# A nanobody on the leucine- and alanine-rich face of a CinA C-terminal domain

At the centre of this site lies a leucine, exposed on one face of a helix and flanked along that face by more leucines and alanines. It offers a binder grease and shape, but no charge and no side-chain hydrogen bond. The target is a bacterial CinA C-terminal domain-containing protein, and the binder is a nanobody, a single antibody domain that makes contact mainly through three loops, CDR1 to CDR3. Every structure and every binding outcome below was computed, not measured, and whether any of these designs really binds is unknown.

Target sequence: MEASLLEERARRVLEACRRSGERLALVEASTGGLVCASLTDLAGASAVVERGFVPYSNEAKTEQLGVPVELMVAHGAVSEQVALALALGALARSQATLALAETGIAGPSGGSEAKPVGLVYLAVTRRDGTHVTERHVFTGDRKAIRRAAAARGLELVLTVLERR

Starting nanobody: QVQLVESGGGLVQPRGSLRLSCAASGFTSSILLMSWYRQAPGKEREMVSTIIILFGLTNYSDSVKGRFTISRDNAKNTVYLHMNSLKPEDTAVYYCNALTYNGNPWGQGTQVTVSS

Computed backbone of the complex, before any changes:
């Protein structure tokens, strides 16, 4: 079920980006590259996927994407603020016109009452200032949470492309 | 929590120049990106220029590239739009917009009129 959903959404994203001339950058923390892999499984991905970042540590979020340390101290690495900063950093550090960023808690550990396991923030930004963020608490085990976040991230990209 | 006030609009001759200002106040440390948009009568609001504050990265619409420049004075929390080689097609209300981690406020706009 999850694999066919990811493939379906990845195909739709590639087609929508190709049609609109968008180049996509991906920033994946807890999804670990699953979004990028889902897109690059498909023929024609090189016309759309500009690059991917997997800033798995907080240090990598700063080094690769320019996320200020004080932002992560203030809000945590799993936050709307950091997701948005990651997506904007991807635009600044690439030639992409559109960026999707994800940061979350896939578990089984790492959650708290305020930030439970399954908490994921998604951000999509475009160079023209267009942006959308989402907060989700996905259910299931580590693999289920990562796959749900990837599938939702792809759907969020489609939503932004259709609003043009 | 972030307020934006534009200024500097007016009437100008073709091929003339203007500088627009957008002063930001309130929680300005939350600002990630600032933009200029414009809206001509009967047209949709369109992006003119953006600056990603954290990185100083600027972008321009194709219609203004080479003629307009966006810049920022960090000490004054002010973003400028330097408009050169103005054309009648540039006539519009120009709006400042900020992307913050808590909202996406707009200014009230400033009129630019390029006489034909």
């Amino acid at each position: 079920m999850e694999a066919s959903l990811l493939e379906e959404r990845a195909r739709r994203v590639l087609e929508a980006c190709r049609r609109s001339g968008e180049r996509l950058a991906l920033v994946e923390a807890s999804t670990g590259g699953l979004v990028c892999a889902s897109l690059t499984d498909l023929a024609g991905a090189s016309a759309v996927v500009e690059r991917g970042f997997v800033p798995y540590s907080n240090e990598a979020k700063t080094e690769q994407l320019g996320v200020p340390v004080e932002l992560m101290v203030a809000h945590g690495a799993v936050s709307e603020q950091v997701a948005l900063a990651l997506a904007l950093g991807a635009l600044a550090r690439s030639q992409a016109t559109l960026a999707l960023a994800e940061t979350g808690i896939a578990g089984p550990s790492g959650g708290s009452e305020a930030k439970p396991v399954g908490l994921v923030y998604l951000a999509v930004t475009r160079r023209d200032g267009t942006h959308v963020t989402e907060r989700h608490v996905f259910t299931g085990d580590r693999k289920a949470i990562r796959r749900a976040a990837a599938a939702r991230g792809l759907e969020l990209v489609l939503t932004v492309l259709e609003r043009r | 929590q972030v307020q934006l006030v534009e200024s500097g609009g007016g009437l100008v001759q073709p091929r003339g120049s203007l500088r627009l200002s957008c002063a930001a106040s309130g929680f300005t440390s939350s600002i990630l990106l600032m933009s200029w948009y414009r809206q001509a009568p009967g047209k949709e609001r369109e992006m003119v220029s953006t600056i990603i504050i954290l990185f100083g990265l600027t972008n321009y619409s194709d219609s203004v590239k080479g003629r307009f420049t966006i810049s920022r004075d960090n000490a004054k929390n002010t973003v400028y739009l330097h408009m050169n080689s103005l054309k009648p097609e540039d006539t519009a209300v120009y709006y400042c917009n900020a992307l913050t981690y808590n909202g996406n406020p707009w200014g009230q706009g400033t009129q630019v009129t390029v006489s034909s």

Numbering runs sequentially along each chain and is not a standard antibody scheme. The central leucine is target Leu88. Around it lie Leu84, Ala85, Leu91 and Ala92, with Leu71 and Gln81 towards one edge and the more polar Arg127, Asp128 and His131 at another. In the starting model, binder Leu32 (CDR1) packed on Leu84 and Leu88, and Phe55 and Leu57 (CDR2) both reached Ala92. In CDR3, Leu99 packed on Leu84 and His131, while Tyr101 covered Leu71 and Gln81. Thr50 and Tyr37 made hydrogen bonds to the target's backbone at Arg127 and Asp128.

## Leu33→Met

Leu33 sits in CDR1, where it only grazed target Leu88 and Gly129. The mutation exchanged one hydrophobic side chain for a longer, more flexible one.

Compared with the parent, Leu33→Met was predicted to give tighter binding, and it was carried forward. Met33 now packed properly on Gly129. Its extra length and flexibility probably helped it settle against a residue that has no side chain of its own.

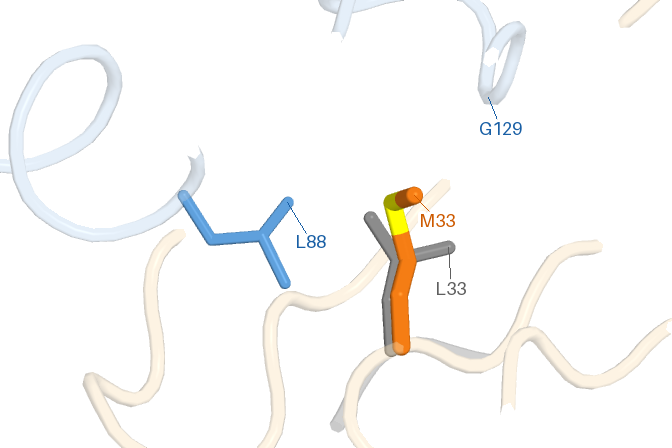
Close-up of Leu33→Met, with the old side chain in gray, the new one in orange and target residues Leu88 and Gly129 in blue. Throughout, dashed lines are the polar contacts of just the one model drawn; the description keeps to bonds found in a majority of the models.

## Ile52→Leu

Ile52, in CDR2, packed on target Leu88. Leucine has the same number of carbons and is just as greasy, but it branches one carbon further from the backbone.

The predicted affinity showed a decline from the parent, which was kept. The model gave no trustworthy placement for this mutant, so its contacts could not be read. Since size and polarity hardly changed, side-chain shape is the likeliest cause.

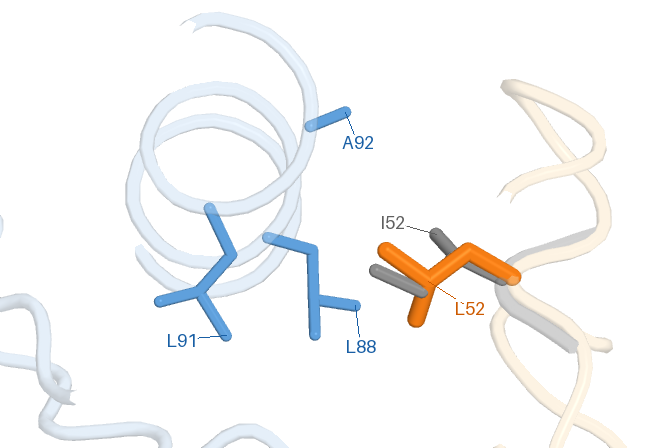
Close-up of Ile52→Leu beside target residues Leu88, Leu91 and Ala92.

## Phe55→Leu, Leu57→Gly and Tyr101→Trp

This mutant changed three contact residues at once. Phe55 packed on target Gly66, Gly89 and Ala92, Leu57 also packed on Ala92, and Tyr101 covered Leu71 and Gln81. The mutations took away an aromatic ring, removed a side chain entirely and enlarged another ring.

With all three introduced, binding was predicted to weaken greatly, and the parent stood. No dependable pose emerged. Two of the changes stripped hydrophobic surface from CDR2, which may account for much of the loss, but the trio cannot be separated here.

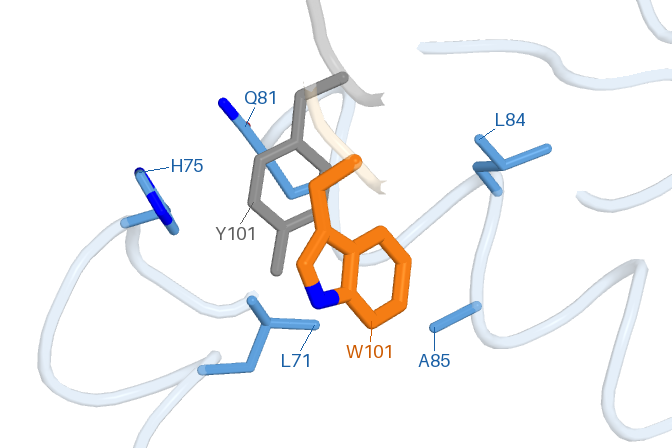
Close-up of Tyr101→Trp near target residues Leu71, His75, Gln81, Leu84 and Ala85.

## Leu32→Tyr

Leu32, in CDR1, packed on target Leu84 and Leu88. Tyrosine kept a hydrophobic surface there and added an aromatic ring and a hydroxyl group.

The predicted direction for binding was upward, and Tyr32 joined the parent. It still packed on Leu84 and Leu88, now touched Ala85 as well, and its side chain hydrogen-bonded to the backbone of Gln81. Elsewhere, Leu57 gained contact with Leu91. A side chain that is greasy along its ring and polar at its tip plausibly suits the border between the leucines and Gln81.

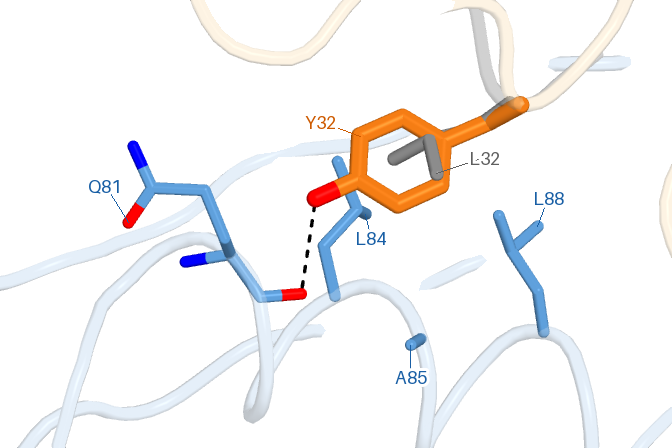
Close-up of Leu32→Tyr with target residues Gln81, Leu84, Ala85 and Leu88.

## Tyr32→Asp, Thr50→Leu and Ile52→Trp

Here the new Tyr32, with its hydrogen bond and its packing on the leucines, gave way to a short, charged aspartate. Thr50, lightly touching target Arg127, Asp128 and Gly129, became leucine, and Ile52, packed on Leu88, became the much larger tryptophan.

This variant probably bound the target far worse, according to the prediction, so the parent was unchanged. Its pose was too uncertain to interpret. A negative charge facing Leu84 and Leu88 would be costly, though the other two mutations may have contributed.

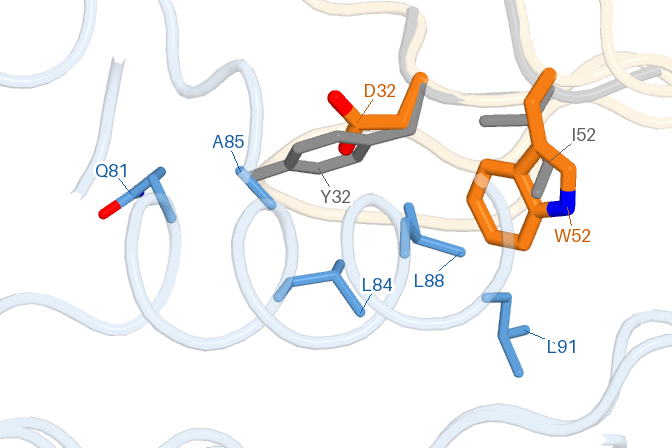
Close-up of Tyr32→Asp and Ile52→Trp, with the mutant laid onto the parent's pose, near target residues Gln81, Leu84, Ala85, Leu88 and Leu91.

## Phe55→Glu

In the current parent, Phe55 packed on target Gly66, Leu88, Gly89 and Ala92. Glutamate replaced its ring with a flexible, negatively charged chain.

Compared with the parent, this single mutation was predicted to produce much looser binding, and it was dropped. The new side chain could not be placed with any assurance. The likely reason is simple: a charge gains nothing from these small, nonpolar surfaces and pays to leave water.

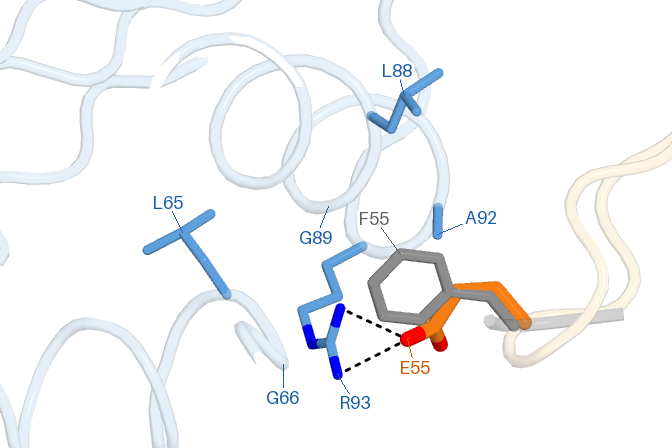
Close-up of Phe55→Glu with target residues Leu65, Gly66, Leu88, Gly89, Ala92 and Arg93.

## Phe55→Thr, Leu99→Gln and Tyr101→Glu

Three hydrophobic contacts became more polar together. Phe55 held the patch just described, Leu99 packed on target Leu84 and His131, and Tyr101 packed on Leu71 and Gln81.

The predicted affinity fell a long way from the parent, which remained in place. Again there was no reliable pose from which to read new contacts. Spreading polarity across CDR2 and CDR3 probably undid much of the hydrophobic packing, but no single mutation can be blamed.

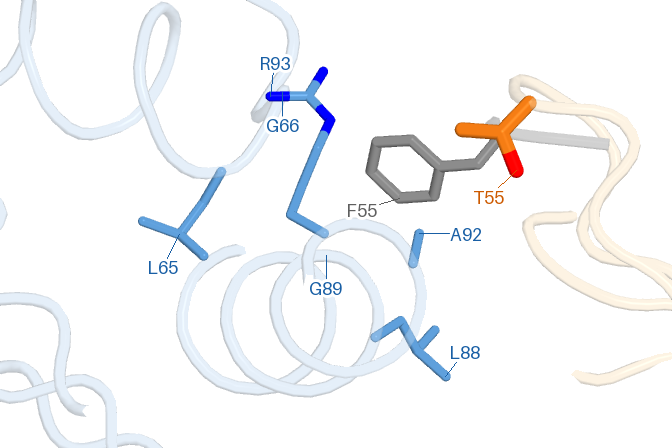
Close-up of Phe55→Thr, with the mutant laid onto the parent's pose, near target residues Leu65, Gly66, Leu88, Gly89, Ala92 and Arg93.

## Ile52→Phe

Ile52 still packed on target Leu88. Phenylalanine kept the site hydrophobic but put a larger, flat ring in place of a compact branched chain.

With this mutation, binding was predicted to weaken greatly, and Ile52 was retained. Phe52 packed on Leu91 and Ala92 instead of Leu88. Tyr37 gained a hydrogen bond to the backbone of Asp128 and Asn104 gained packing on His131, but Tyr32 lost Ala85, Met33 lost Gly129 and Leu57 lost Leu91. The ring was probably too bulky to sit where isoleucine had, and its neighbours shifted.

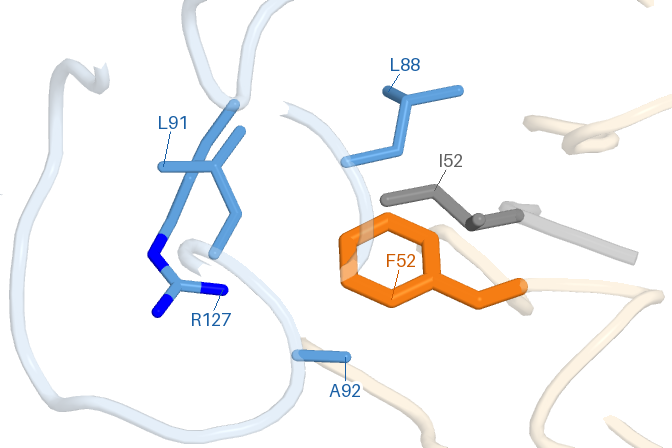
Close-up of Ile52→Phe with target residues Leu88, Leu91, Ala92 and Arg127.

## Ile31→Tyr, Met34→Ile and Tyr101→Trp

Ile31 and Met34, both in CDR1, had no steady contact with the target. Tyr101, in CDR3, packed on target Leu71 and Gln81, and the mutation to tryptophan gave it a larger aromatic surface.

For the three together, the predicted direction was upward, and all were carried forward. Trp101 packed on Glu70 and Leu71, and its backbone hydrogen-bonded to Gln81. Met33 added packing on His131, while residues 31 and 34 still touched nothing steadily. The broader ring at 101 is a plausible contributor, but the gain belongs to the set.

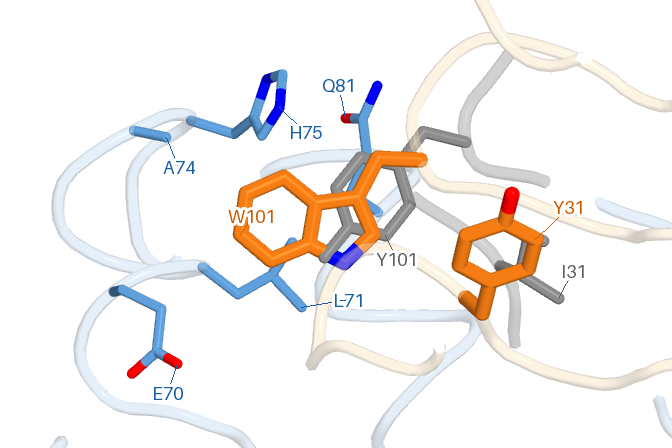
Close-up of Tyr101→Trp and Ile31→Tyr with target residues Glu70, Leu71, Ala74, His75 and Gln81.

## Tyr32→Leu

This mutation returned position 32 to its original leucine within the newer parent. Tyr32 was packing on target Gln81, Leu84, Ala85 and Leu88, with its side chain hydrogen-bonded to the backbone of Gln81.

The leucine variant probably bound much worse, by prediction, and Tyr32 stayed. Leu32 kept only Leu84 and Leu88. Trp101 gained packing on Gln81 but lost Glu70, Met33 lost His131 and Leu99 lost Leu84. Leucine has neither the ring nor the hydroxyl, which likely explains the missing contacts at 32.

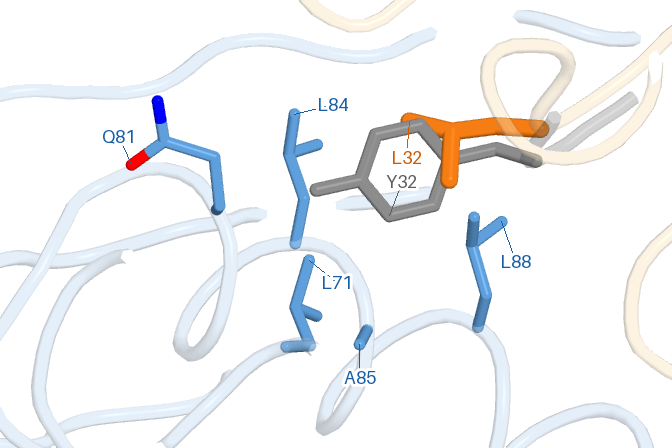
Close-up of Tyr32→Leu with target residues Leu71, Gln81, Leu84, Ala85 and Leu88.

## Thr50→Gly

Thr50, at the edge of CDR2, made only light contact with target Asp128 and Gly129. Glycine removed its side chain altogether.

Compared with the parent, this mutant was predicted to bind more loosely, and Thr50 was kept. Gly50 had no steady contact, Met33 lost His131 and Asn59 lost Arg127. Glycine also loosens a backbone, so the small side chain may have mattered more for holding its neighbours in place than for its own touch.

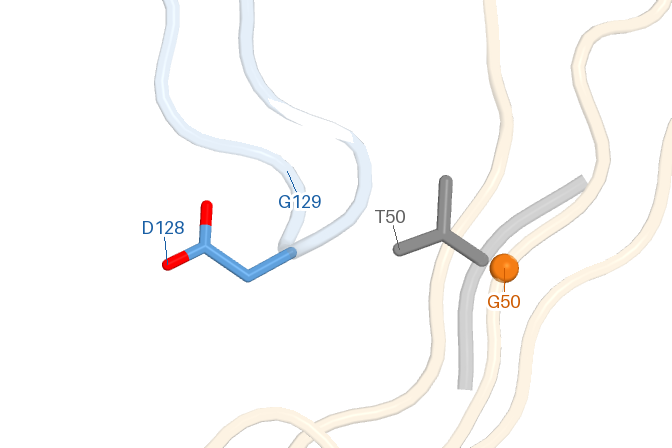
Close-up of Thr50→Gly with target residues Asp128 and Gly129.

## Leu99→Ile

Leu99, in CDR3, packed on target Leu84 and His131. Isoleucine matched it in size and greasiness but moved the branch closer to the backbone.

The predicted affinity showed a large decline from the parent, and Leu99 remained. No clear pose was found. With so little else altered, the change in shape is the best available explanation, although the contacts cannot confirm it.

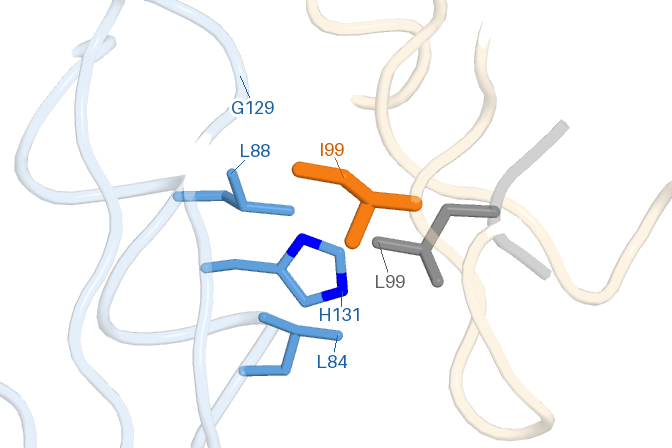
Close-up of Leu99→Ile with target residues Leu84, Leu88, Gly129 and His131.

## Ser29→Arg, Leu57→Phe and Trp101→Met

Ser29, in CDR1, had no steady contact, and arginine brought it length and a positive charge. Leu57 packed on target Leu91 and Ala92 and became a larger aromatic. Trp101, packed on Glu70 and Leu71 with its backbone bonded to Gln81, became a flexible, non-aromatic methionine.

Together these mutations were predicted to weaken binding severely, and none was kept. The mutant's placement was unresolved. Losing the broad ring at 101 may have hurt, but the combination leaves that open.

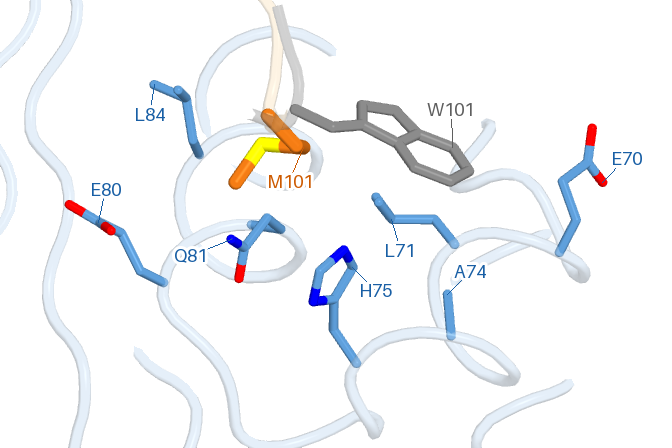
Close-up of Trp101→Met, with the mutant laid onto the parent's pose, near target residues Glu70, Leu71, Ala74, His75, Glu80, Gln81 and Leu84.

## Phe55→Ser

Phe55 now packed on target Leu65, Gly66, Leu88, Gly89 and Ala92. Serine replaced that wide ring with a tiny polar side chain.

The predicted direction for binding was steeply downward, leaving the parent as it was. Ser55 kept only Ala92, and the whole binder shifted. Thr50 gained a hydrogen bond to the backbone of Arg127 and packing on Asp128, and Met33 packed on Arg127, but Tyr32 lost its hydrogen bond to Gln81 and its packing on Gln81 and Leu84. Without the ring, the nanobody probably lost an anchor.

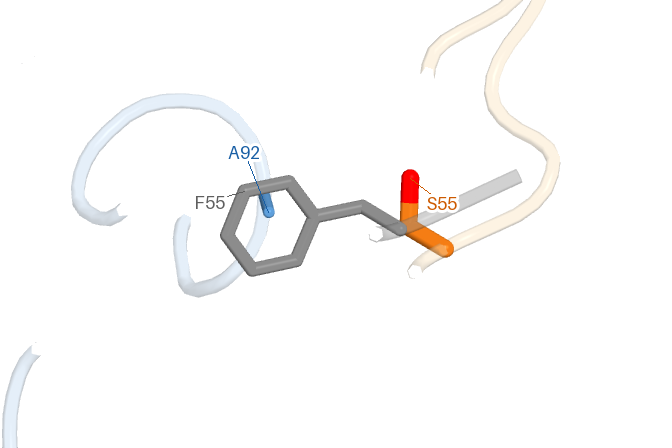
Close-up of Phe55→Ser, with the old binder laid onto the new pose, near target residue Ala92.

## Ile53→Phe

Ile53, in CDR2, had no steady contact with the target. Phenylalanine made it bulkier and aromatic.

This variant was predicted to bind worse than the parent, so Ile53 was retained. Phe53 touched nothing steadily either, but neighbouring Ile52 lost its packing on Leu88. The extra bulk may have disturbed that neighbour.

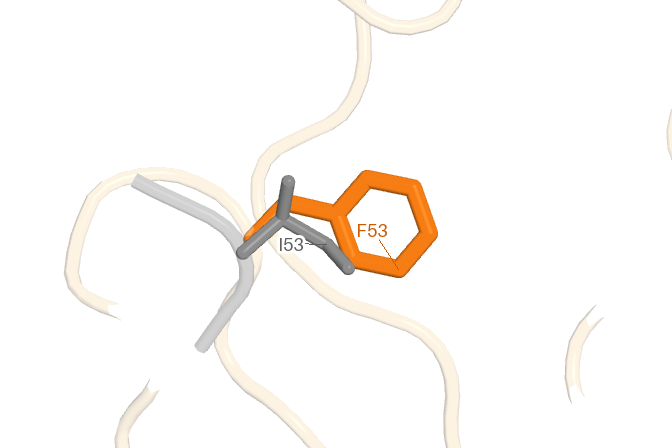
Close-up of Ile53→Phe, where no target residue is close enough to be drawn.

## Phe55→Leu

Leucine had appeared at position 55 before, alongside other mutations. Here it stood alone, replacing the ring that packed on target Leu65, Gly66, Leu88, Gly89 and Ala92 with a smaller hydrophobic chain.

Compared with the parent, it was predicted to give much looser binding, and Phe55 was kept. The pose could not be trusted. Because leucine is itself greasy, hydrophobicity alone seems not to be enough here; the breadth of the aromatic ring probably matters too.

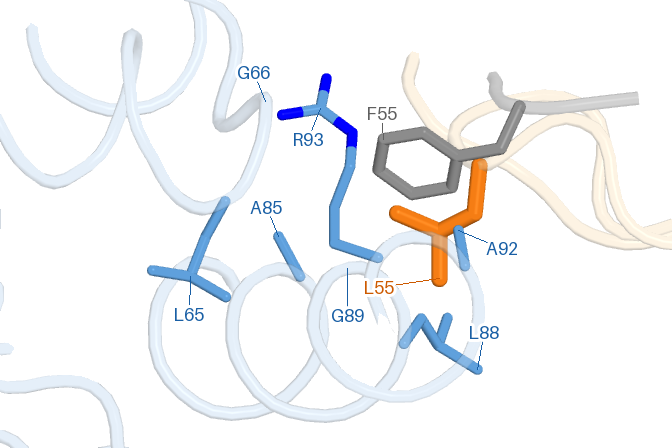
Close-up of Phe55→Leu, with the mutant laid onto the parent's pose, near target residues Leu65, Gly66, Ala85, Leu88, Gly89, Ala92 and Arg93.

## Ser29→Arg, Ile52→Thr and Asn104→Tyr

Ser29 had no steady contact, Ile52 packed on target Leu88, and Asn104, in CDR3, only brushed His131. The mutations added a positive charge, made position 52 more polar and placed a large ring at 104.

The predicted affinity dropped far below the parent's, and the parent stood. The model offered no firm pose. Threonine's weaker hydrophobic grip at 52 may be part of the reason, but the three effects cannot be told apart.

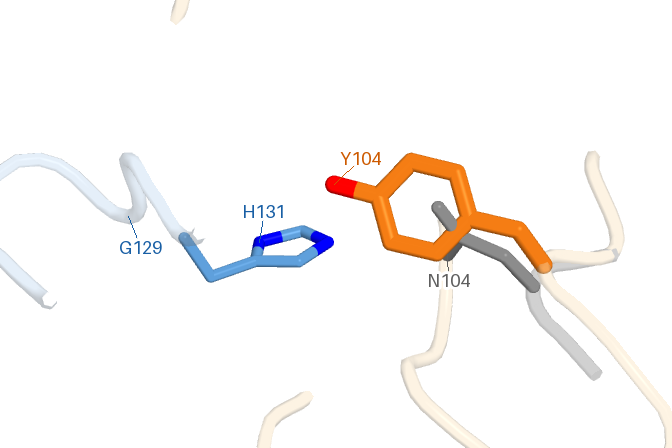
Close-up of Asn104→Tyr, with the mutant laid onto the parent's pose, near target residues Gly129 and His131.

## The best design

The overall best was the parent established by Ile31→Tyr, Met34→Ile and Tyr101→Trp, which also carried Leu33→Met and Leu32→Tyr. It was predicted to bind far better than the starting nanobody, with moderate confidence in the modelled interface.

Final nanobody: QVQLVESGGGLVQPRGSLRLSCAASGFTSSYYMISWYRQAPGKEREMVSTIIILFGLTNYSDSVKGRFTISRDNAKNTVYLHMNSLKPEDTAVYYCNALTWNGNPWGQGTQVTVSS

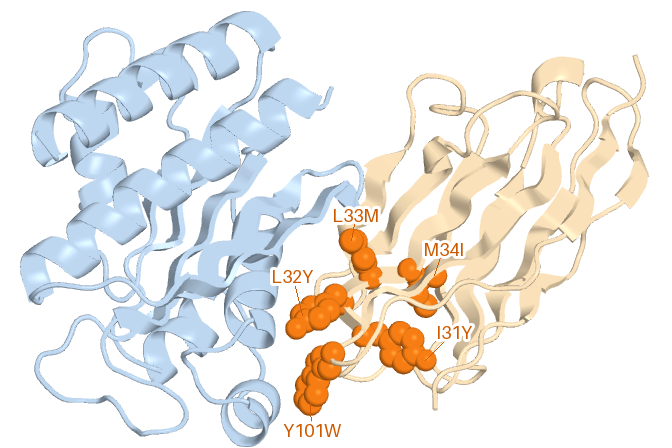
The whole final complex, with the target in pale blue, the binder in pale orange and the side chains that differ from the start shown as orange spheres.

## What this target wants from a binder

The predictions favor a hydrophobic binder surface, closely shaped to the helix around target Leu88. Position 55 is the clearest case: phenylalanine spans Leu65, Gly66, Leu88, Gly89 and Ala92, and leucine, serine and glutamate each fared much worse alone. Position 52 favors isoleucine against Leu88; leucine was worse, and phenylalanine much worse. Position 99 favors leucine over isoleucine, so similar greasiness does not guarantee a fit.

At position 32, the predictions favor tyrosine, which packs on the leucines and hydrogen-bonds to the backbone of Gln81. Methionine suits position 33, beside Gly129 and His131. Tryptophan at 101 belongs to the best design, but it also appeared in a much weaker triple mutant, so its own value is unproven. Leu57 covers Leu91 and Ala92, though it was never tested alone.

Near Arg127 and Asp128, small changes still count: Thr50 is favored over glycine, and Asn59 hydrogen-bonds to the backbone of Arg127 in the final model. The main things to avoid are charge or lost aromatic surface at 55, and added bulk at 52 or 53. Polar replacements at 99 and 101, and arginine at 29, appeared only in weaker combinations, so they call for caution rather than a firm rule.